# Side-chain replacements in a minibinder against a PIG-L family deacetylase

The target is a PIG-L family deacetylase from the Asgard group, possibly a single domain of the protein.

Target sequence: MSQKKNKPLTIVSVFAHPDDEAGVIGTMANHSDRGDSVHGIFLTKGENASSLCCTPEEIIEIRTNHARKIEKILDVEYRLLDLPDSGVFPSVENAKKLAAVFKELKPDIIITWTQAISLGVGHPDHRYTHSITLDAISYARYKNPEDEFSPHREPVGLYTNYFLNDTNNHQPFFIDVSNQFDKIMAVLDVYLEAYGNWPVKKFVQNQLQQFGRMAGVKYAEAFNKLLWRTAQTYLY

Starting binder sequence: GDALRDYLDEIVDRLGQFLGDDLPALLDFFRRNGPDATEADVDADPSLTPDQKDIARTMLPSFEDYAERRARR

In silico complex, binder last:
């Protein structure tokens, strides 16, 4: 049975630092190829990247250039906000700042950082990005005299990235990204321009294969699904 | 300092999530063999699966580059 063309969706990812989206690139590409409006929001500019040997100001320029290149590869829009790298924290002000972005964009689907912990305690910016995003979804439903946007009250689906063996995972929700492997590697190559011989491509490929084996496809990305946007009619 | 230890800490912090169940075996390999580990050491290690060997082979030149950059600071 052929599928009917659907109204384009607006997909918004919210992560802390550029390159945090590495585990969801193929899904972003799938949505963009289908004609959805895809937006990558980063709360910081990633200016404290420890693998770069440059000043924060130089890193900001590098990351901005990466964003421009990735926008062209994926046909998406990236936005780097101005929260300080290693200074992201949950506050009403920060949540309302992101809520204004949600009111502007009116996302149907939001993807953000998992709160799960696999090794060590993780970066606090990642945990707080999750917190800020949830609060921003709520605040976006209300008028705020400090911004110019109307409330966003339509249903929002909420997902997080998923890593194998994280402690707080839900059942994985798999997305087949087998046709996006070259774009995934091309995006990682952009980030690698600043990192040298960092092994991220092989690591990401390994995870894509592991999830693919679990999902019965060549390559897959995995998500925790936290909020339903719509119901399904059938179990498959 | 110990460049290998710093490298492995950074691998864990930034990329370890992508390795899932493979991470302990890879860390153990590099800790056993030290900063001078070679591709022959990878090939010969009976504790690594073929996929883990592929990953380790990628990490060898990655560490060499990291150590070179670290030494220049």
């Amino acid at each position: 049975m052929s599928q009917k063309k659907n109204k384009p969706l607006t997909i918004v990812s919210v992560f802390a630092h550029p390159d945090d989206e590495a585990g969801v690139i193929g899904t972003m590409a799938n949505h963009s190829d289908r004609g959805d409006s895809v937006h990558g929001i980063f709360l910081t500019k990633g200016e404290n990247a420890s693998s770069l040997c440059c000043t924060p100001e130089e890193i900001i320029e590098i990351r901005t250039n990466h964003a421009r290149k990735i926008e062209k590869i994926l046909d998406v829009e990236y936005r780097l906000l101005d929260l300080p790298d290693s200074g992201v924290f949950p506050s009403v002000e920060n949540a309302k700042k992101l809520a204004a972005v949600f009111k502007e964009l009116k996302p149907d689907i939001i993807i953000t950082w998992t709160q799960a912990i696999s090794l060590g305690v993780g970066h606090p910016d990642h945990r707080y990005t999750h917190s800020i995003t949830l609060d921003a979804i709520s605040y976006a439903r209300y008028k705020n005299p400090e911004d110019e946007f109307s409330p966003h009250r339509e249903p929002v689906g909420l997902y997080t990235n998923y890593f194998l063996n994280d402690t707080n995972n839900h059942q994985p929700f798999f997305i087949d990204v087998s046709n996006q492997f070259d774009k995934i590697m091309a995006v990682l190559d952009v980030y690698l321009e600043a990192y040298g011989n960092w092994p991220v491509k092989k690591f990401v490929q390994n995870q894509l294969q592991q999830f693919g084996r679990m999902a019965g496809v060549k390559y897959a990305e995995a998500f925790n699904k936290l909020l339903w946007r719509t119901a399904q009619t059938y179990l498959y | 300092g110990d460049a290998l230890r710093d490298y492995l800490d950074e691998i864990v912090d930034r990329l370890g999530q992508f390795l899932g169940d493979d991470l302990p075996a890879l860390l153990d390999f590099f800790r056993r063999n030290g900063p001078d580990a070679t591709e022959a050491d990878v090939d010969a290690d009976p504790s690594l699966t073929p996929d883990q060997k592929d990953i380790a082979r990628t990490m060898l030149p990655s560490f060499e580059d990291y150590a070179e950059r670290r030494a220049r600071r």

All structures and effects on binding described here are computational predictions, not measurements.

(1) Given L15A+L19F, the candidate is expected to fall far short of the parent sequence (the best design so far) in binding the target. In the binder's first helix, Leu15 rests against target Trp198, Pro199, Val200 and Phe203, and Leu19 also meets Phe203. The candidate cannot be placed reliably. Alanine may leave this hydrophobic patch underfilled, but either replacement could be responsible.

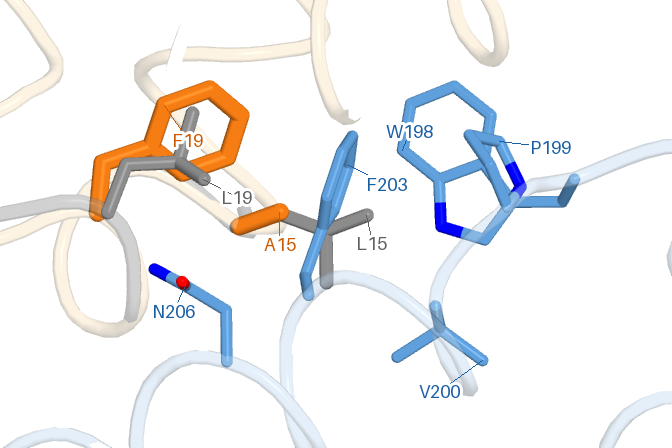
L15A+L19F near target Trp198, Pro199, Val200 and Phe203, with old side chains in gray, new ones in orange and target residues in blue. Only one of the repeated predictions is pictured each time, with dashes for its possible hydrogen bonds; the text counts only contacts that most of the models share.

(2) Following Q17G+L19F, the binder is predicted to bind much more weakly. Binder Gln17 lies against target Phe163, whereas glycine only grazes it, Ser118 and Gln207. Binder Phe19 keeps the contact with target Phe203, which binder Leu26 now joins. Glycine removes a side chain and may loosen the first helix, although its effect is not isolated.

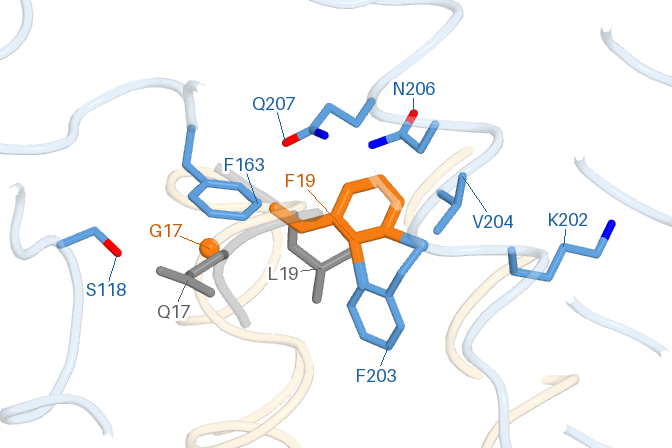
Q17G+L19F beside target Ser118, Phe163, Phe203 and Gln207.

(3) Of the parent sequence and the L19F+R69Q candidate, the parent is predicted to bind far better. Binder Phe19 again meets target Phe203, and position 69 is marginal to the interface with either side chain. Binder Ile55 and Thr58 lose target Asn206 and Lys202, respectively, while contacts form around target Asn197 and Pro199. L19F is common to these unfavorable candidates, which casts suspicion on its bulk without establishing a cause.

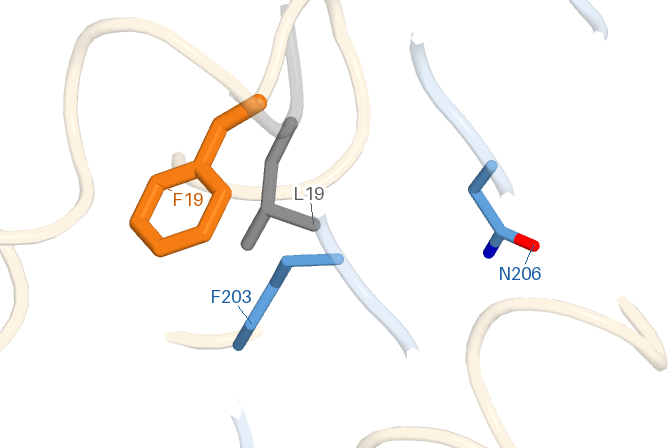
L19F beside target Phe203 and Asn206.

(4) With S62L, the binder is predicted to hold the target far less firmly. Ser62, in the binder's fourth helix, hydrogen-bonds to the backbone of target Asn197 and sits against Pro199. Leucine cannot make that bond and is probably too large so close to this loop, and no dependable binding arrangement emerges.

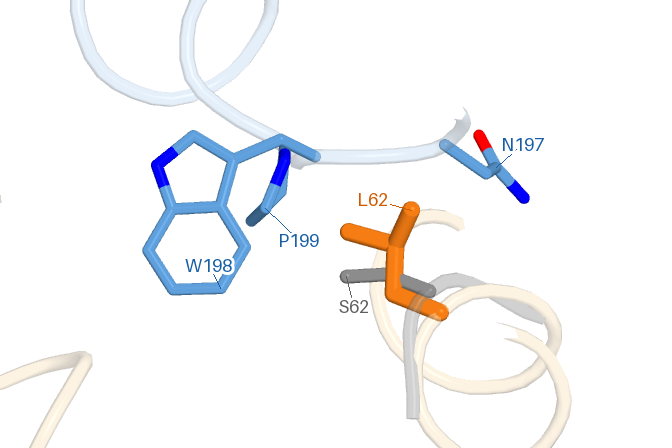
S62L, laid onto the earlier design's pose, with target Asn197, Trp198 and Pro199.

(5) The candidate carrying F18Q+P61A is predicted to underperform the parent sequence by a wide margin. Binder Phe18 nestles among target Ala22, Phe163, Phe203, Val204 and Gln207, and the backbone of binder Pro61 hydrogen-bonds to target Asn197. The modelled complex becomes uncertain. A polar amide seems ill suited to the largely nonpolar surroundings of Phe18, though P61A may contribute.

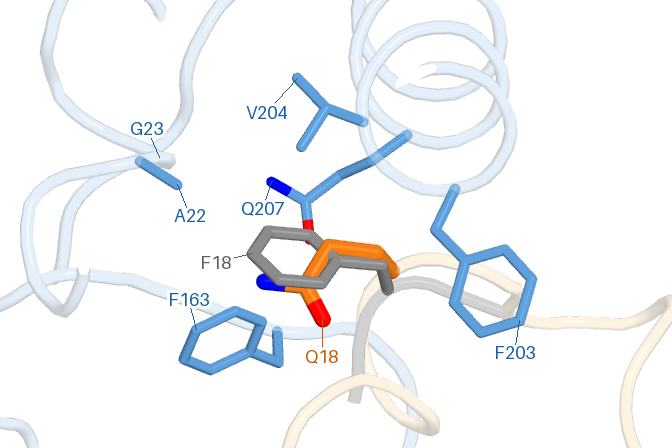
F18Q among target Ala22, Phe163, Phe203, Val204 and Gln207.

(6) Given G20D+D65F, the candidate is expected to bind far less well than the parent sequence, and its position is unresolved. Gly20, in a binder loop, brushes target Leu164 and Asn165, while binder Asp65 lies against target Asn197. The loop may need glycine's flexibility, or an aromatic ring may crowd Asn197; the pair cannot distinguish these explanations.

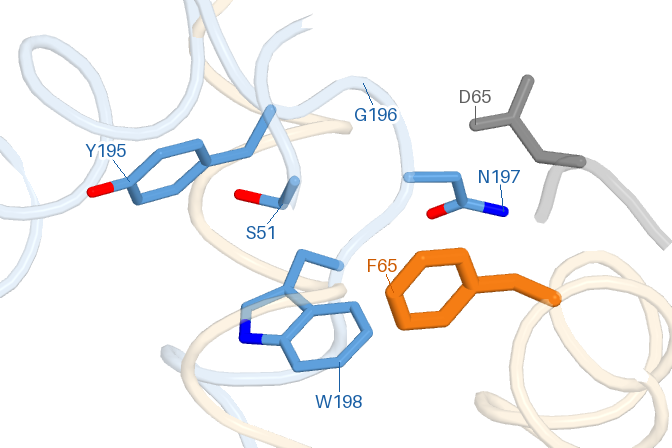
D65F, laid onto the earlier design's pose, near target Gly196, Asn197 and Trp198.

(7) Following Y7M+I11L, predicted binding is much weaker. Binder Tyr7 and Ile11 both lean on target Trp198, and Ile11 extends to Pro199 and Phe203. Although both replacements are hydrophobic, the candidate finds no convincing fit, which suggests that shape matters at one or both positions.

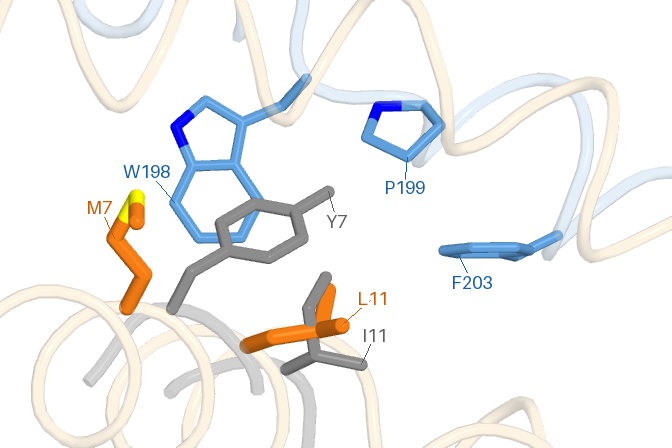
Y7M+I11L against target Trp198, Pro199 and Phe203.

(8) Between the parent sequence and the E10Q+F18L candidate, the prediction strongly favors the parent. Binder Glu10 hydrogen-bonds to target Ser50 and touches Trp198. Glutamine removes its charge, while leucine removes the flat ring that binder Phe18 sets against target Phe163 and Phe203. Either loss could explain why the candidate has no trustworthy placement.

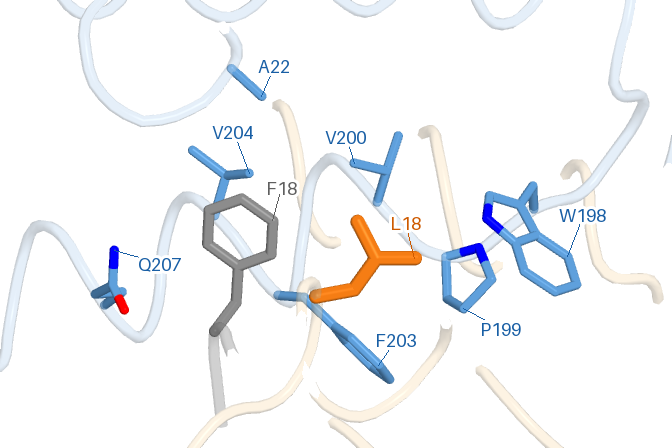
F18L, laid onto the earlier design's pose, near target Ala22, Phe203, Val204 and Gln207.

(9) With I55L+T58V, the binder is predicted to hold the target more firmly, and this candidate becomes the parent sequence. In the fourth helix, Leu55 retains target Phe203 but not Asn206, and Val58 retains target Lys202 but not Pro199. Binder Pro61 also loses its hydrogen bond to target Asn197, so the contacts do not explain the gain. Leucine's preference for helices may help, as may valine's nonpolar surface beside the lysine's hydrocarbon stem.

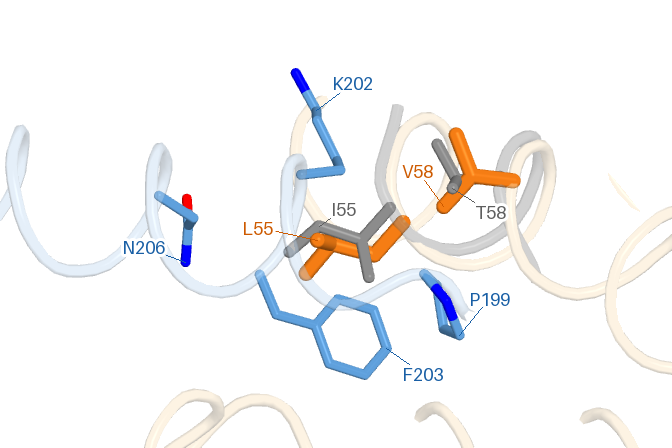
I55L+T58V beside target Pro199, Lys202, Phe203 and Asn206.

(10) The candidate carrying F18P is predicted to bind far worse than the new parent sequence. Binder Phe18 touches target Phe163, Phe203 and Val204, of which proline keeps only Phe163. A new hydrogen bond from binder Arg69 to the backbone of target Ser51 does not compensate. This single replacement points to the value of the ring, although proline may also distort the helix.

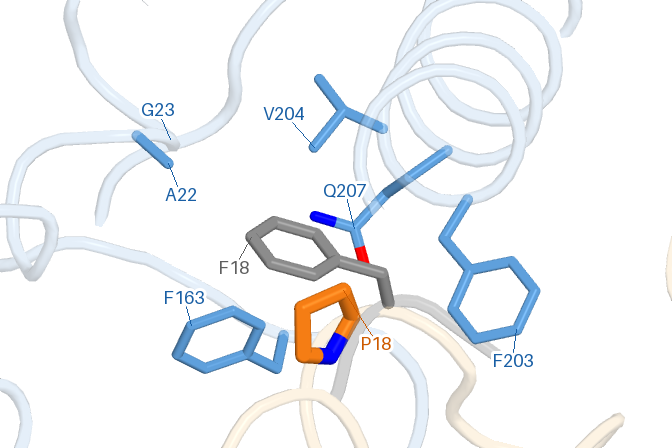
F18P near target Phe163, Phe203 and Val204.

(11) Given S62T, the candidate is expected to fall short of the parent sequence. Binder Thr62 touches target Asn197, Trp198 and Pro199 but lacks serine's hydrogen bond to the Asn197 backbone. Binder Asp65 loses its own bond to that backbone, and binder Leu15 loses target Trp198 as binder Tyr66 gains it. Together with S62L, this suggests that even an added methyl group disturbs a close polar fit.

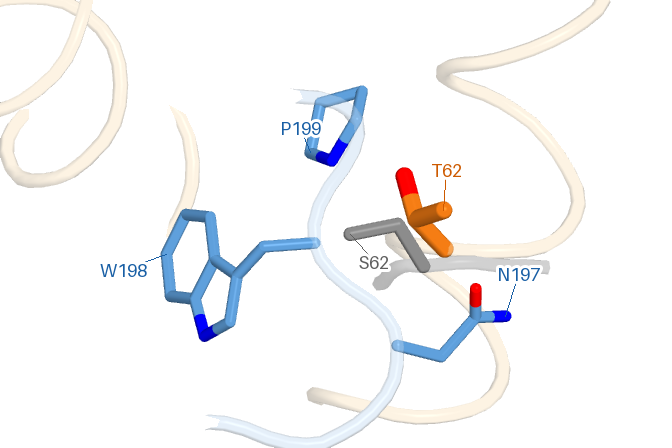
S62T against target Asn197, Trp198 and Pro199.

(12) Following G16I, the binder is predicted to bind far more weakly, with no settled position on the target. Gly16, in the binder's first helix, makes only glancing contact with target Leu119. A branched side chain might seem a good partner for that leucine, but the result suggests there is too little room.

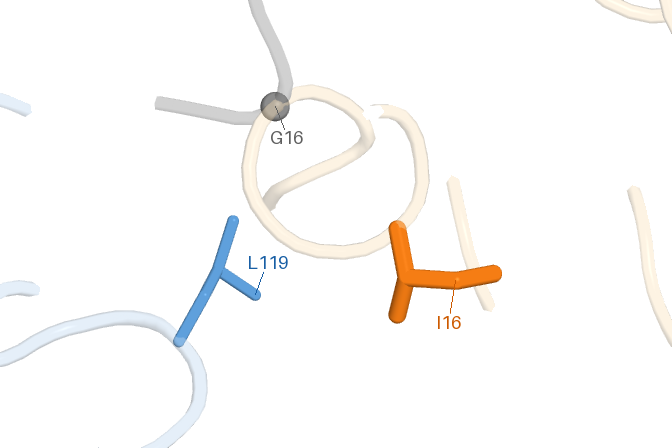
G16I, laid onto the earlier design's pose, next to target Leu119.

(13) Of the parent sequence and the G16Y+G20N candidate, the parent is by far the better predicted binder. Side chains now replace the binder glycines that skim target Leu119 (Gly16) and Leu164 and Asn165 (Gly20), and the complex is poorly defined. Crowding at position 16 would agree with G16I, while the share due to G20N remains unknown.

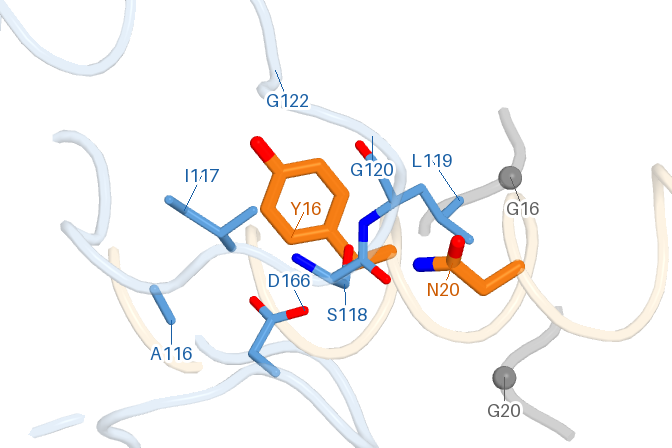
G16Y+G20N, laid onto the earlier design's pose, near target Ser118, Leu119 and Asp166.

(14) With E10L+F18Y, the predicted hold on the target is much looser, and the binder's placement is doubtful. Leucine cannot reproduce the hydrogen bond from binder Glu10 to target Ser50. Tyrosine keeps the ring of binder Phe18 but brings a hydroxyl toward the nonpolar target residues Phe163, Phe203 and Val204. Either change could be costly.

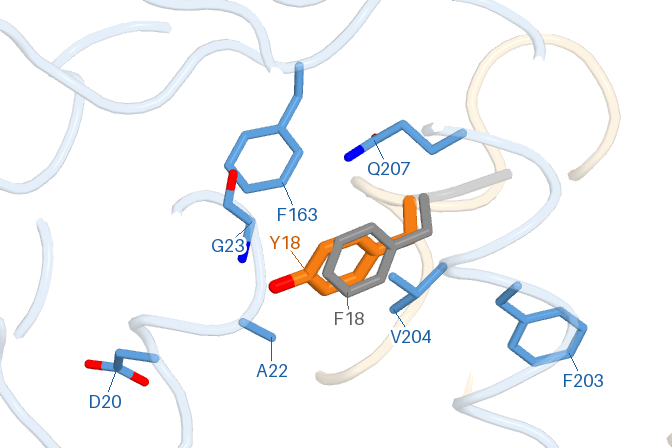
F18Y among target Asp20, Phe163, Phe203 and Val204.

(15) The candidate carrying Q17M is predicted to outperform the parent sequence and takes its place. Binder Met17 lies against target Phe163, as glutamine does, and binder Arg14 gains contact with target Trp198. Methionine has a similar reach but ends in a nonpolar thioether, which plausibly suits an aromatic ring better than an amide does.

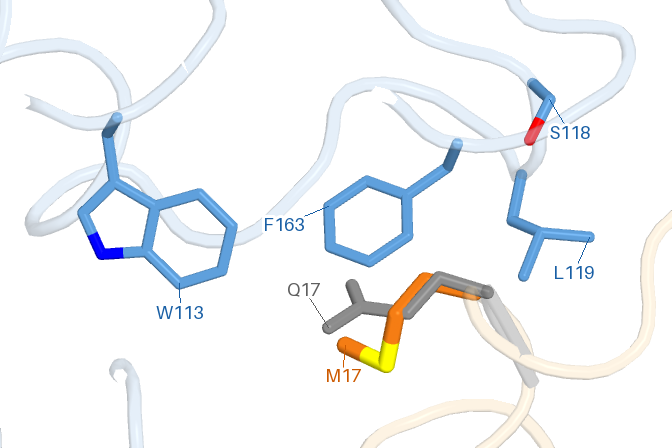
Q17M beside target Trp113, Ser118, Leu119 and Phe163.

(16) Given M17P+P50A, the candidate is expected to bind less well than the parent sequence. Binder Pro17 still touches target Phe163, and binder position 50, in the fourth helix, has no persistent target contact with either residue. The contacts leave the decline unexplained. Proline's short reach and strain on the first helix are plausible causes, but P50A cannot be excluded.

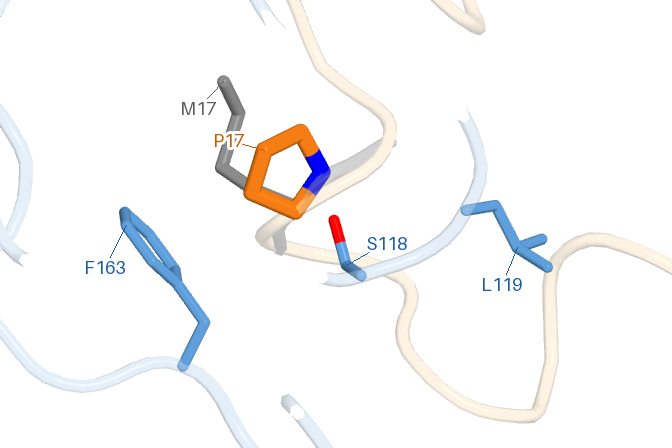
M17P near target Ser118, Leu119 and Phe163.

(17) Following L15I, predicted binding is far weaker, and no reliable complex results. Binder Leu15 fits against target Trp198, Pro199, Val200 and Phe203. Isoleucine has the same volume but branches nearer the backbone, so this patch appears to need leucine's shape as well as its hydrophobicity.

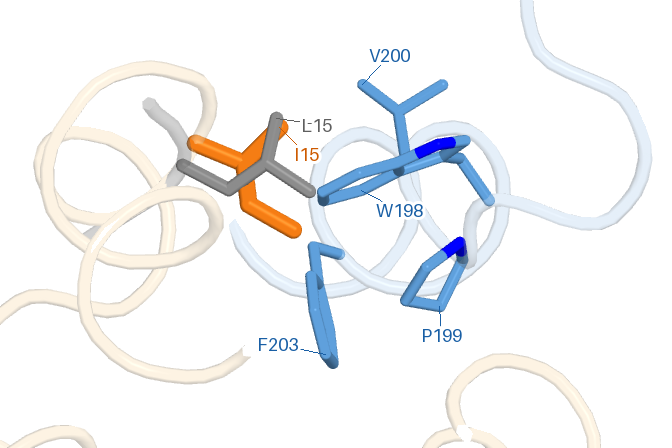
L15I against target Trp198, Pro199, Val200 and Phe203.

(18) Between the parent sequence and the F18E candidate, the parent is predicted to bind much better. Glutamate substitutes a charge for the binder ring that meets target Phe163, Phe203 and Val204, and the binding mode becomes indeterminate. Losing that nonpolar contact and burying a carboxylate are both likely to be costly.

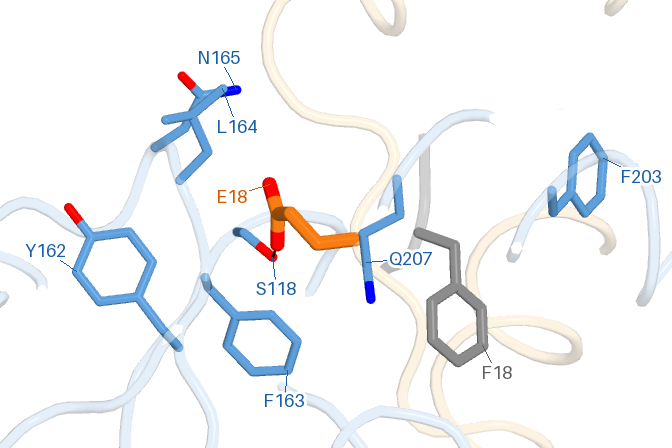
F18E near target Phe163, Phe203 and Gln207.

The best design overall carries Q17M+I55L+T58V. It is predicted to bind far better than the starting design, and its interface is modelled with confidence.

Final binder sequence: GDALRDYLDEIVDRLGMFLGDDLPALLDFFRRNGPDATEADVDADPSLTPDQKDLARVMLPSFEDYAERRARR

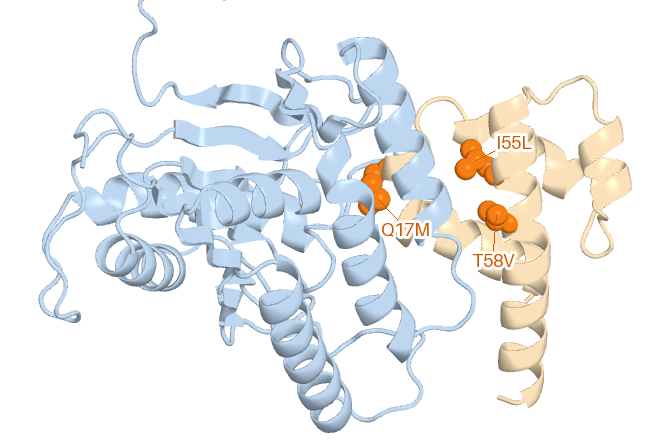
The whole final complex, with the target in pale blue, the binder in pale orange and the side chains that differ from the start as orange spheres.

The predictions favor a binder that closely fits the hydrophobic surface formed by target Phe163, Trp198, Pro199, Val200, Phe203 and Val204. Binder Leu15 and Phe18 are central, and no alternative tried at either position is tolerated. Tyr7, Ile11 and Leu19 flank them and seem best retained, although they are tested only in combinations. Binder position 17 favors a long, flexible, nonpolar side chain against target Phe163, and Leu55 with Val58 is favored as a pair along target Lys202, Phe203 and Asn206.

Around this core, the predictions favor glycine at binder position 16 and a small hydrogen-bonding serine at 62, facing the backbone of target Asn197. In the final model, binder Asp65 also bonds to that backbone. Further hydrogen bonds join binder Arg14 to target Ser51, binder Asp21 to target Asn165, and binder Asp22 to target Asn206 and Gln210, while binder Asp51 forms a salt bridge with target Arg213. The changes to avoid, on these predictions, are added bulk at binder positions 16 and 62, altered branching at 15, charge or loss of the ring at 18, and probably glycine or proline at 17.